Designing an antibody Fv against a death-on-curing family toxin

The binder covered a patch of toxin surface where loops met neighbouring helices, and where acidic and basic side chains lay beside an exposed tyrosine and histidine. The target was a type II toxin-antitoxin system death-on-curing family toxin from Chloroflexota, possibly a single domain of it. All structures were models, and all binding effects were predicted from them, not measured.

Target: MAINYLSQFDMLQIRTKLAAELREQFDVMNLNGLQSALAAPRQVVFGQELYPLLWDKAATLLTLLIRNHPFYDGNKRIAMLGVREFLRRNGWQLVVSHEEASAFTKGIVLGRNDVDEVKAWLQAHTHALQP

Starting Fv: VH: EVKLVESGGGLVKPGGSLKLSCAASGFTVSKYRMSWVRQSPEKRLEWVAEVLPNGINKYYPDTVTGRFTISRDNAKNILYLEMSSLRSEDTAMYYCTRSLDENNDDRYFAYWGQGTLVTVSA VL: DILLTQSPASLSASVGETVTITCRASENVDDELAWYQQKQGKSPQLLVYNADELEEGVPSRFSGSGSDTQFSLKINTLQPEDFGTYYCQHGYRRPLTFGGGTKLEIK

Computed backbone of the complex, before any changes:
Amino acid sequence: MAINYLSQFDMLQIRTKLAAELREQFDVMNLNGLQSALAAPRQVVFGQELYPLLWDKAATLLTLLIRNHPFYDGNKRIAMLGVREFLRRNGWQLVVSHEEASAFTKGIVLGRNDVDEVKAWLQAHTHALQP
Amino acid sequence: EVKLVESGGGLVKPGGSLKLSCAASGFTVSKYRMSWVRQSPEKRLEWVAEVLPNGINKYYPDTVTGRFTISRDNAKNILYLEMSSLRSEDTAMYYCTRSLDENNDDRYFAYWGQGTLVTVSA
Amino acid sequence: DILLTQSPASLSASVGETVTITCRASENVDDELAWYQQKQGKSPQLLVYNADELEEGVPSRFSGSGSDTQFSLKINTLQPEDFGTYYCQHGYRRPLTFGGGTKLEIK
């Protein structure tokens, strides 16, 4: 069924809003890295989606937004806001404290969490939205 | 090996100017968030300047805004701090610092030089 | 600006003891807190970042903990080389600020 994916515009709006709230500037450092992270959830290999389940898509999105370093600053926070919006558009609410989110994204930066662990974490901290 | 060597400190009168240099080796300055941190005679530490890898985004606390300018020379791999309108409270050891890695999300001072002393006295 | 309050301001301990230094933030800084060690006559050195991550080369007797507004640095089995001054620093937002320091003296 149709997945509601994030666009580059969506991510830049998230970046701009966060930057304004914090009185920061989070300019794009690697546009190709941003575009690649946003494209990966819909990647097809040999006629099959590489990430067929919503949770695989969300985990890949979060991981690549962090590891590709698309912005000069704020990548962990922007990536978390991005994956939260992606899940919300697709019927799921991510509920996690700032502390837990920060600690988990630290693990992604340090290479301690593989995609399956990211998937499990996202599943554990989300619940279905009520239409 | 990451090395940072500051120079350009000295004695200056209030209202005067100084330009500090930080020679970097073992890494490329333009790939990292680079900062200046100073330590007062009372041993208090204060972040006073930051430049992001793009060389454009620069940040300062209110205590030095308008008086200090961070810059760099990528060809020489040198970081600078231009200080003007110096005051007695600017007296400190000035350290050049580098971020933890090329990831700019870290706002920590992972590598420090030995420092250069600036004394502002009549 | 986010104020970091360290306690105690100074501390004396014997080799082999376990000591704990605290840092309290005036606002939530998540886990974006670092600890530095400054030995007499030297520049500061990063010990802990992101509240509980040890910098490479730092002995495992050091550990950081805490989140939000309450943080601690613990030193197990204190060694003679551990004396000096310890500072916390937050990376949550600019301006980046440091605590006032804790001087650790070895008996």

H: and L: mark the binder's heavy and light chains, and unprefixed residues belong to the target. Numbering is sequential along each chain. Each round mutated the incumbent, the best design so far, and was compared with it.

Round 1. With tryptophan in place of H:Asn54 and aspartate in place of L:Asn50, the predicted interaction was greatly weakened. H:Asn54 in CDR-H2 had rested against Tyr72, while L:Asn50 in CDR-L2 had only grazed Lys106. The variant could not be placed reliably, so its contacts were unknown. Tryptophan may have been too bulky, but neither mutation was tested alone.

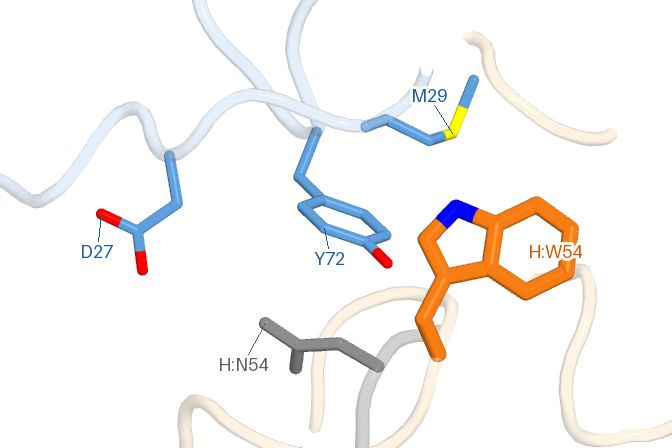
Tryptophan in place of H:Asn54, overlaid on the earlier pose near Asp27, Met29 and Tyr72, with the old side chain gray, the new one orange and target residues blue. These views use one predicted model apiece and draw its polar contacts as dashes; the text follows the consensus of the predictions, so the two can differ.

Round 2. Valine in place of H:Asn54, with tyrosine in place of L:Glu32, lowered predicted affinity. No dependable pose emerged. The pair altered a Tyr72 contact and removed the charge with which L:Glu32 in CDR-L1 had bridged to Arg77; either could have mattered.

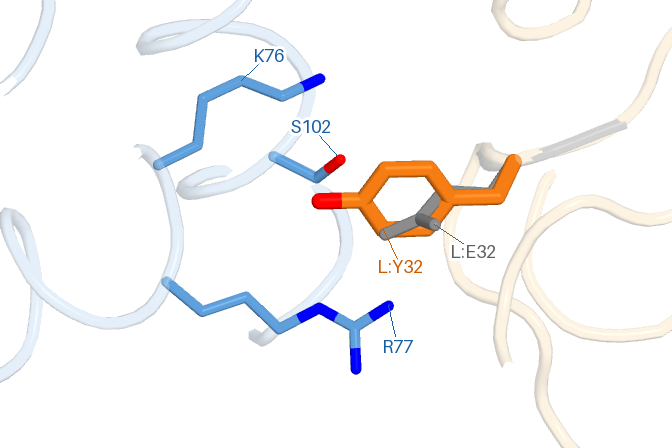
Tyrosine in place of L:Glu32, overlaid on the earlier pose near Lys76, Arg77 and Ser102.

Round 3. Arginine in place of H:Asp105 and methionine in place of H:Arg107, both in CDR-H3, weakened modelled binding. The aspartate had hydrogen-bonded to the backbone of Gly74, Asn75 and Lys76, and the arginine had formed salt bridges with Glu24 and Asp73. The new pose was uncertain, but arginine cannot mimic a carboxylate's hydrogen bonds, and methionine has no charge.

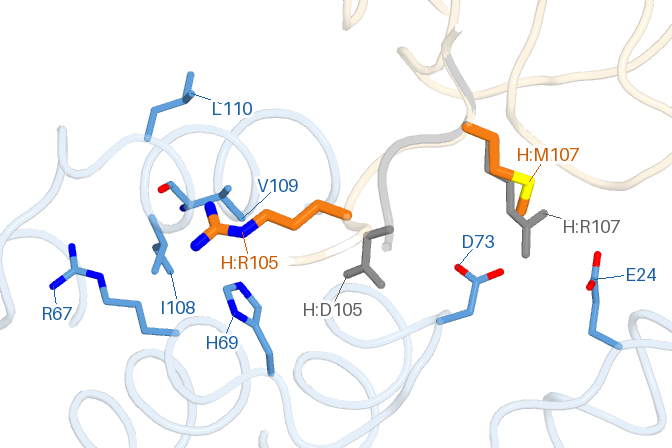
Arginine in place of H:Asp105 and methionine in place of H:Arg107, overlaid on the earlier pose near Glu24, Arg67, His69 and Asp73.

Round 4. The complex with leucine in place of H:Pro53 and histidine in place of H:Tyr59 was predicted to bind far less tightly. The proline had lain against Tyr72, and the tyrosine had brushed Gln25. With no trustworthy pose, a loss of proline's rigidity in CDR-H2 remained only a guess.

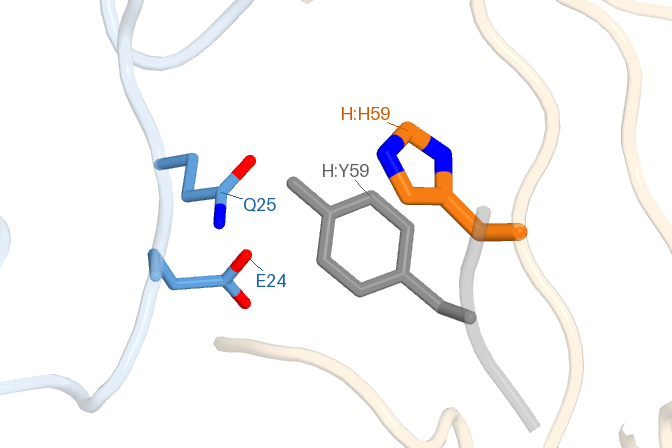
Histidine in place of H:Tyr59, with Glu24 and Gln25.

Round 5. For aspartate in place of L:Glu32 and phenylalanine in place of L:Tyr92, expected binding was weaker than the incumbent's. Both original residues had engaged Arg77, the glutamate by charge and the CDR-L3 tyrosine through its backbone. The model settled on no clear pose. Phenylalanine keeps that backbone, so the shorter acid or the missing hydroxyl was perhaps responsible.

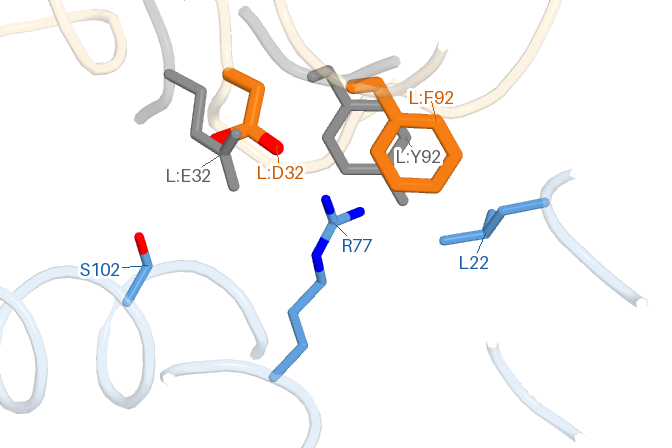
Aspartate in place of L:Glu32 and phenylalanine in place of L:Tyr92, with Leu22, Arg77 and Ser102.

Round 6. The takeaway for glutamine in place of H:Leu52 was that predicted binding deteriorated sharply. This CDR-H2 leucine had packed against Tyr72. Although the variant's placement was unresolved, the lone mutation suggested that the aromatic ring preferred a hydrophobic neighbour to a polar amide.

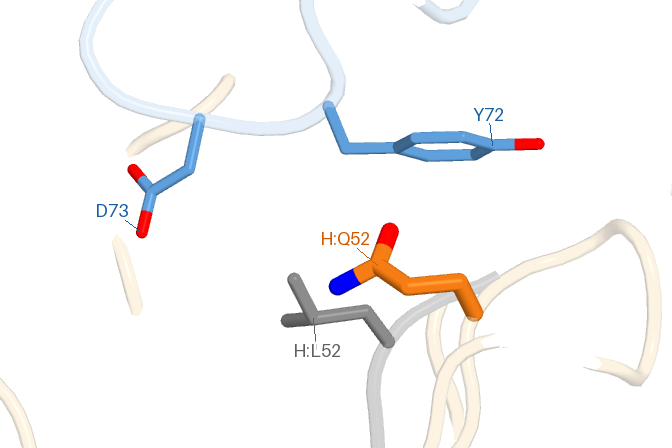
Glutamine in place of H:Leu52, with Tyr72 and Asp73.

Round 7. With tyrosine in place of H:Asn103, the predicted interaction was roughly preserved. The CDR-H3 asparagine had touched His69. Tyrosine kept that contact, added a backbone hydrogen bond to it and reached Met29. The extra contacts brought no clear gain, and the incumbent stayed.

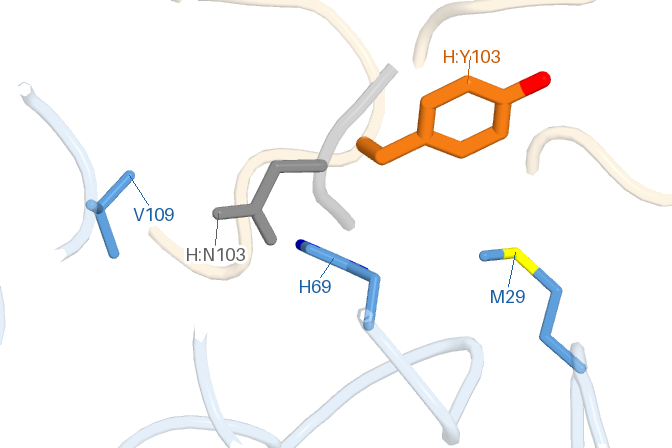
Tyrosine in place of H:Asn103, with Met29, His69 and Val109.

Round 8. Arginine in place of H:Asn57, with glycine in place of L:Asn50, improved predicted affinity. In CDR-H2, arginine kept asparagine's hydrogen bond to Gln25, packed against that residue and gained a salt bridge to Asp27. Glycine turned a glancing contact with Lys106 into a backbone hydrogen bond. This round could not divide the credit, and both mutations were carried forward.

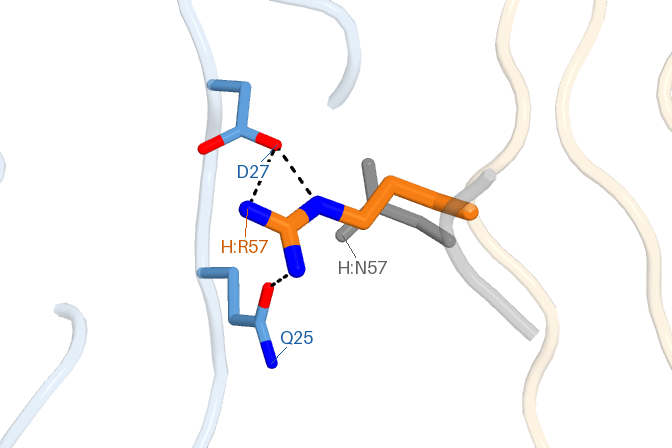
Arginine in place of H:Asn57, with Gln25 and Asp27.

Round 9. Lysine in place of H:Asn103 strengthened modelled binding and joined the incumbent. It still lay against His69 and added a backbone hydrogen bond to it. Elsewhere, H:Pro53 gained packing on Tyr72 and H:Arg107 on Asp73, while L:Tyr92 left Leu22. Tyrosine had made the same hydrogen bond without benefit, so the gain may have come from this wider settling.

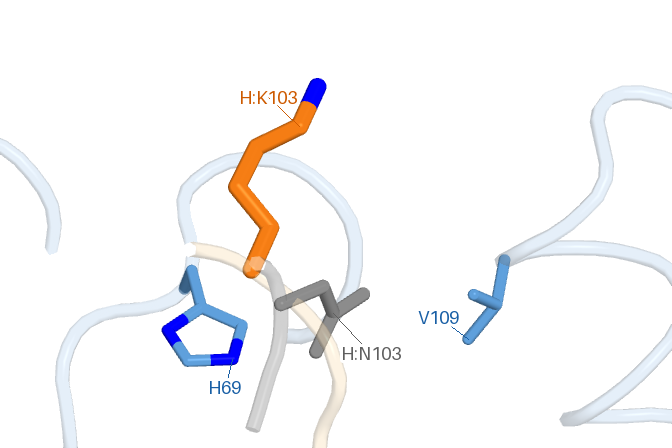
Lysine in place of H:Asn103, with His69 and Val109.

Round 10. The complex with asparagine in place of L:Gly50 was predicted to bind far less tightly, and it lacked a reliable pose. This reversion isolated the glycine as important in the incumbent. Having no side chain plausibly let the backbone approach Lys106 closely enough to hydrogen-bond.

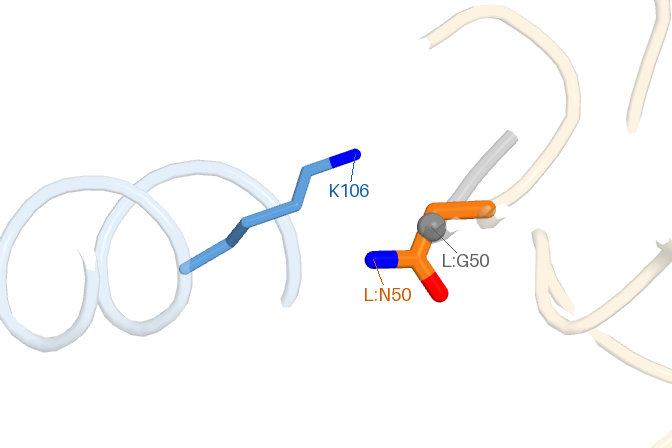
Asparagine in place of L:Gly50, with Lys106.

Round 11. For glycine in place of H:Lys103 and asparagine in place of L:Gly50, expected binding was much weaker. The binder shifted. H:Gly103 lost His69, and L:Asn50 bonded to Ser102 instead of Lys106. H:Asn104 gained backbone partners in Phe71 and Tyr72, but H:Asp105 lost its bond to Asn75. Because the asparagine alone had been so costly, the glycine's share was unclear.

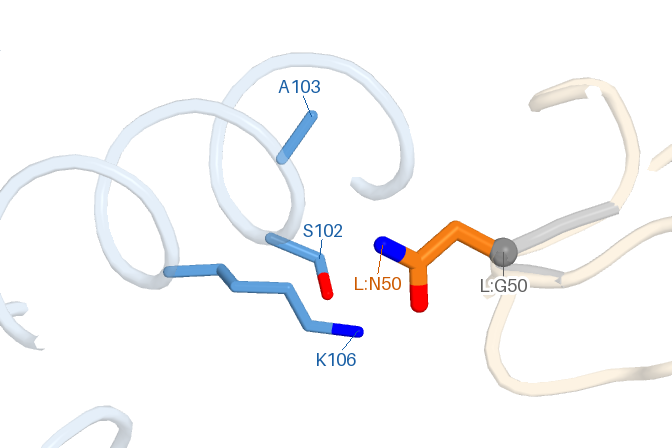
Asparagine in place of L:Gly50, with the old binder overlaid on the new pose near Ser102, Ala103 and Lys106.

Round 12. With tyrosine in place of H:Arg33 and glutamate in place of H:Arg57, predicted binding deteriorated. The CDR-H1 tyrosine kept arginine's hydrogen bond to the Tyr72 backbone and added packing, but gave up the salt bridge to Asp73, as did L:Arg94. Glutamate lost Gln25 and faced Asp27 with a like charge. Together, these changes suggested that the acidic loops favored positive partners.

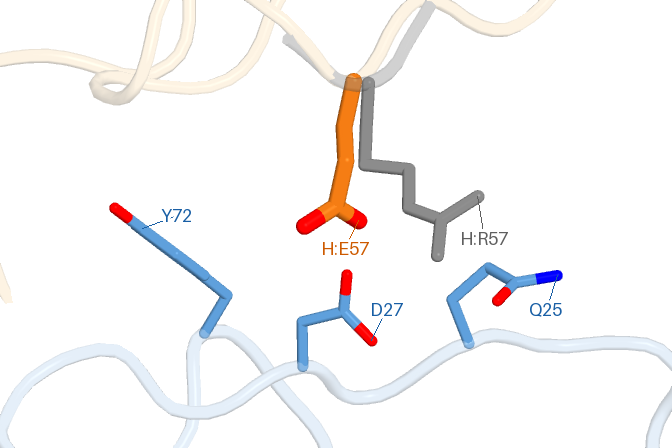
Glutamate in place of H:Arg57, with Gln25, Asp27 and Tyr72.

Round 13. In the variant with serine in place of H:Asp105 and tyrosine in place of L:Asp30, the predicted interaction was greatly weakened. H:Asp105 had bonded to Asn75 and the Lys76 backbone, while L:Asp30 in CDR-L1 had bonded to His98 and touched Ser102. No pose was convincing. Short, neutral serine may have been a poor substitute for the carboxylate, though the tyrosine could also have interfered.

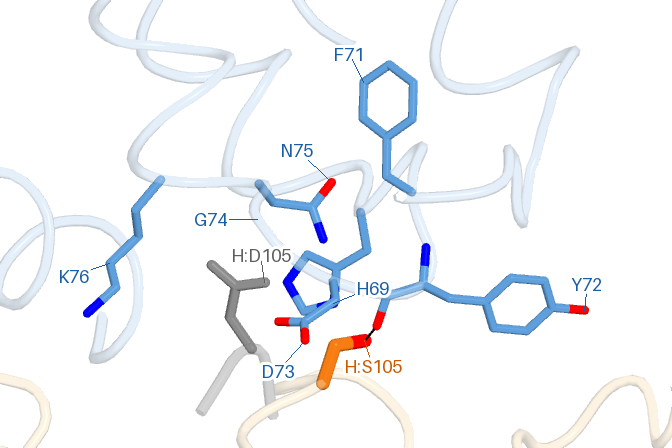
Serine in place of H:Asp105, with His69 and the stretch from Phe71 to Lys76.

Round 14. Glycine in place of H:Asn104, with asparagine in place of L:Gly50, sharply reduced predicted affinity and left the pose undetermined. H:Asn104 in CDR-H3 had only skimmed His69. Losing L:Gly50 and its bond to Lys106 could account for the result, so little was learned about H:Asn104.

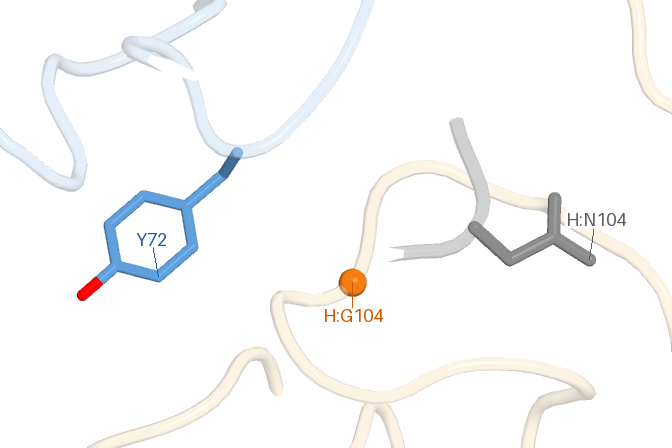
Glycine in place of H:Asn104, overlaid on the earlier pose near Tyr72.

Round 15. Serine in place of L:Gly50 and proline in place of L:Tyr92 greatly weakened modelled binding. The original residues had made backbone hydrogen bonds to Lys106 and Arg77, respectively, and the tyrosine had also packed against Arg77. No firm pose was found. Serine might have crowded the first site, or proline distorted CDR-L3 at the second.

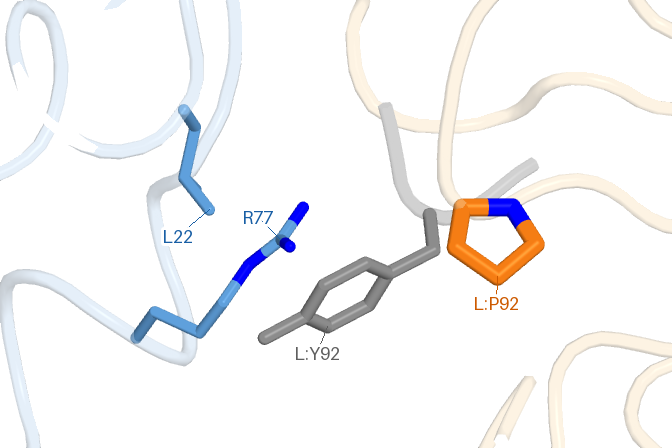
Proline in place of L:Tyr92, with Leu22 and Arg77.

Round 16. The complex with leucine in place of H:Lys103 was predicted to bind less tightly. Leucine retained both the packing and the backbone bond to His69, so the local contacts did not explain the drop. H:Arg107 did lose the packing on Asp73 that had arrived with lysine, hinting at an indirect effect.

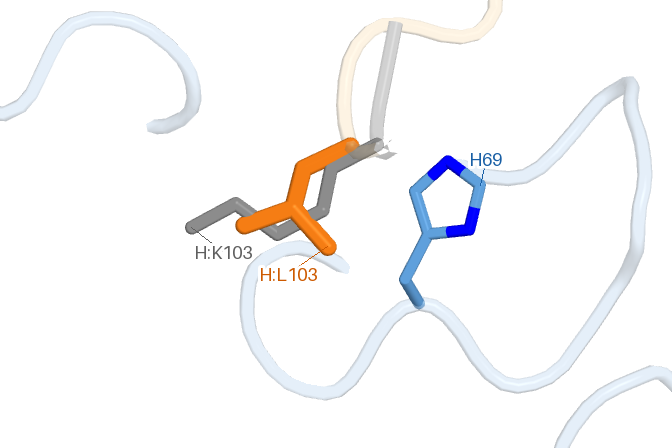
Leucine in place of H:Lys103, with His69.

Round 17. For asparagine in place of both H:Ser30 and L:Asp31, expected binding was far stronger, and both mutations were kept. H:30 in CDR-H1 made no lasting target contact before or after. In CDR-L1, aspartate had bonded to Ser102 and bridged to Lys106; asparagine gave up the bridge, packed against Ser102 and bonded to its backbone. L:Tyr92 and L:Arg93 also gained packing on Leu22. A closer light-chain fit may have outweighed the lost charge pair, but neither mutation was isolated.

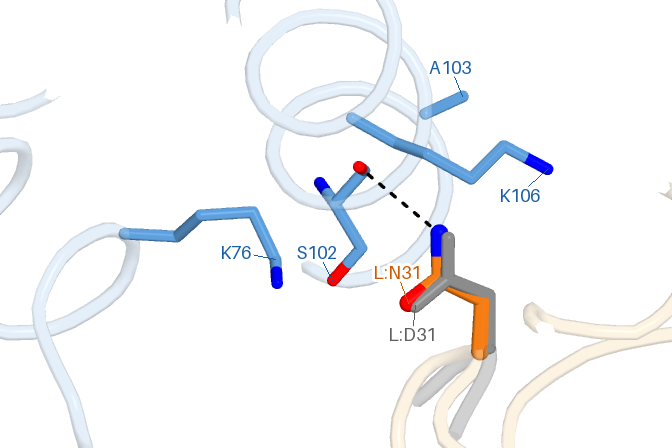
Asparagine in place of L:Asp31, with Lys76, Ser102, Ala103 and Lys106.

That variant was the best overall, with a confidently modelled interface and much stronger predicted binding than the start. It carried H:Asn30, H:Arg57, H:Lys103, L:Asn31 and L:Gly50.

Final Fv: VH: EVKLVESGGGLVKPGGSLKLSCAASGFTVNKYRMSWVRQSPEKRLEWVAEVLPNGIRKYYPDTVTGRFTISRDNAKNILYLEMSSLRSEDTAMYYCTRSLDEKNDDRYFAYWGQGTLVTVSA VL: DILLTQSPASLSASVGETVTITCRASENVDNELAWYQQKQGKSPQLLVYGADELEEGVPSRFSGSGSDTQFSLKINTLQPEDFGTYYCQHGYRRPLTFGGGTKLEIK

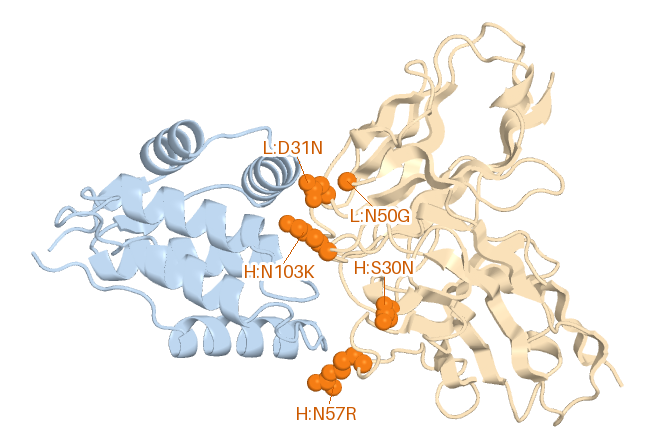
The whole final complex, with the target pale blue, the binder pale orange and side chains that differ from the start as orange spheres.

The predictions favored positive partners for the target's acidic loops: H:Arg33, H:Arg107 and L:Arg94 around Asp73, the last two also reaching Glu24, and H:Arg57 at Gln25 and Asp27. The basic residues took acids, with L:Glu32 finally at Lys76, and L:Asp52 and L:Glu53 at Lys106, the latter also reaching Arg112. H:Leu52, H:Pro53 and H:Asn54 supported Tyr72, H:Asp105 held the backbone at Gly74 and Asn75, and L:Tyr92 covered Leu22 and Arg77.

Single mutations gave the firmest preferences: hydrophobic leucine over glutamine at H:52, glycine over asparagine at L:50, and lysine over asparagine or leucine at H:103. Paired mutations tentatively favored neutral asparagine at L:31 and argued against an acid facing Asp27 or any loss of H:Asp105. Adding a contact or keeping a salt bridge did not by itself guarantee stronger predicted binding.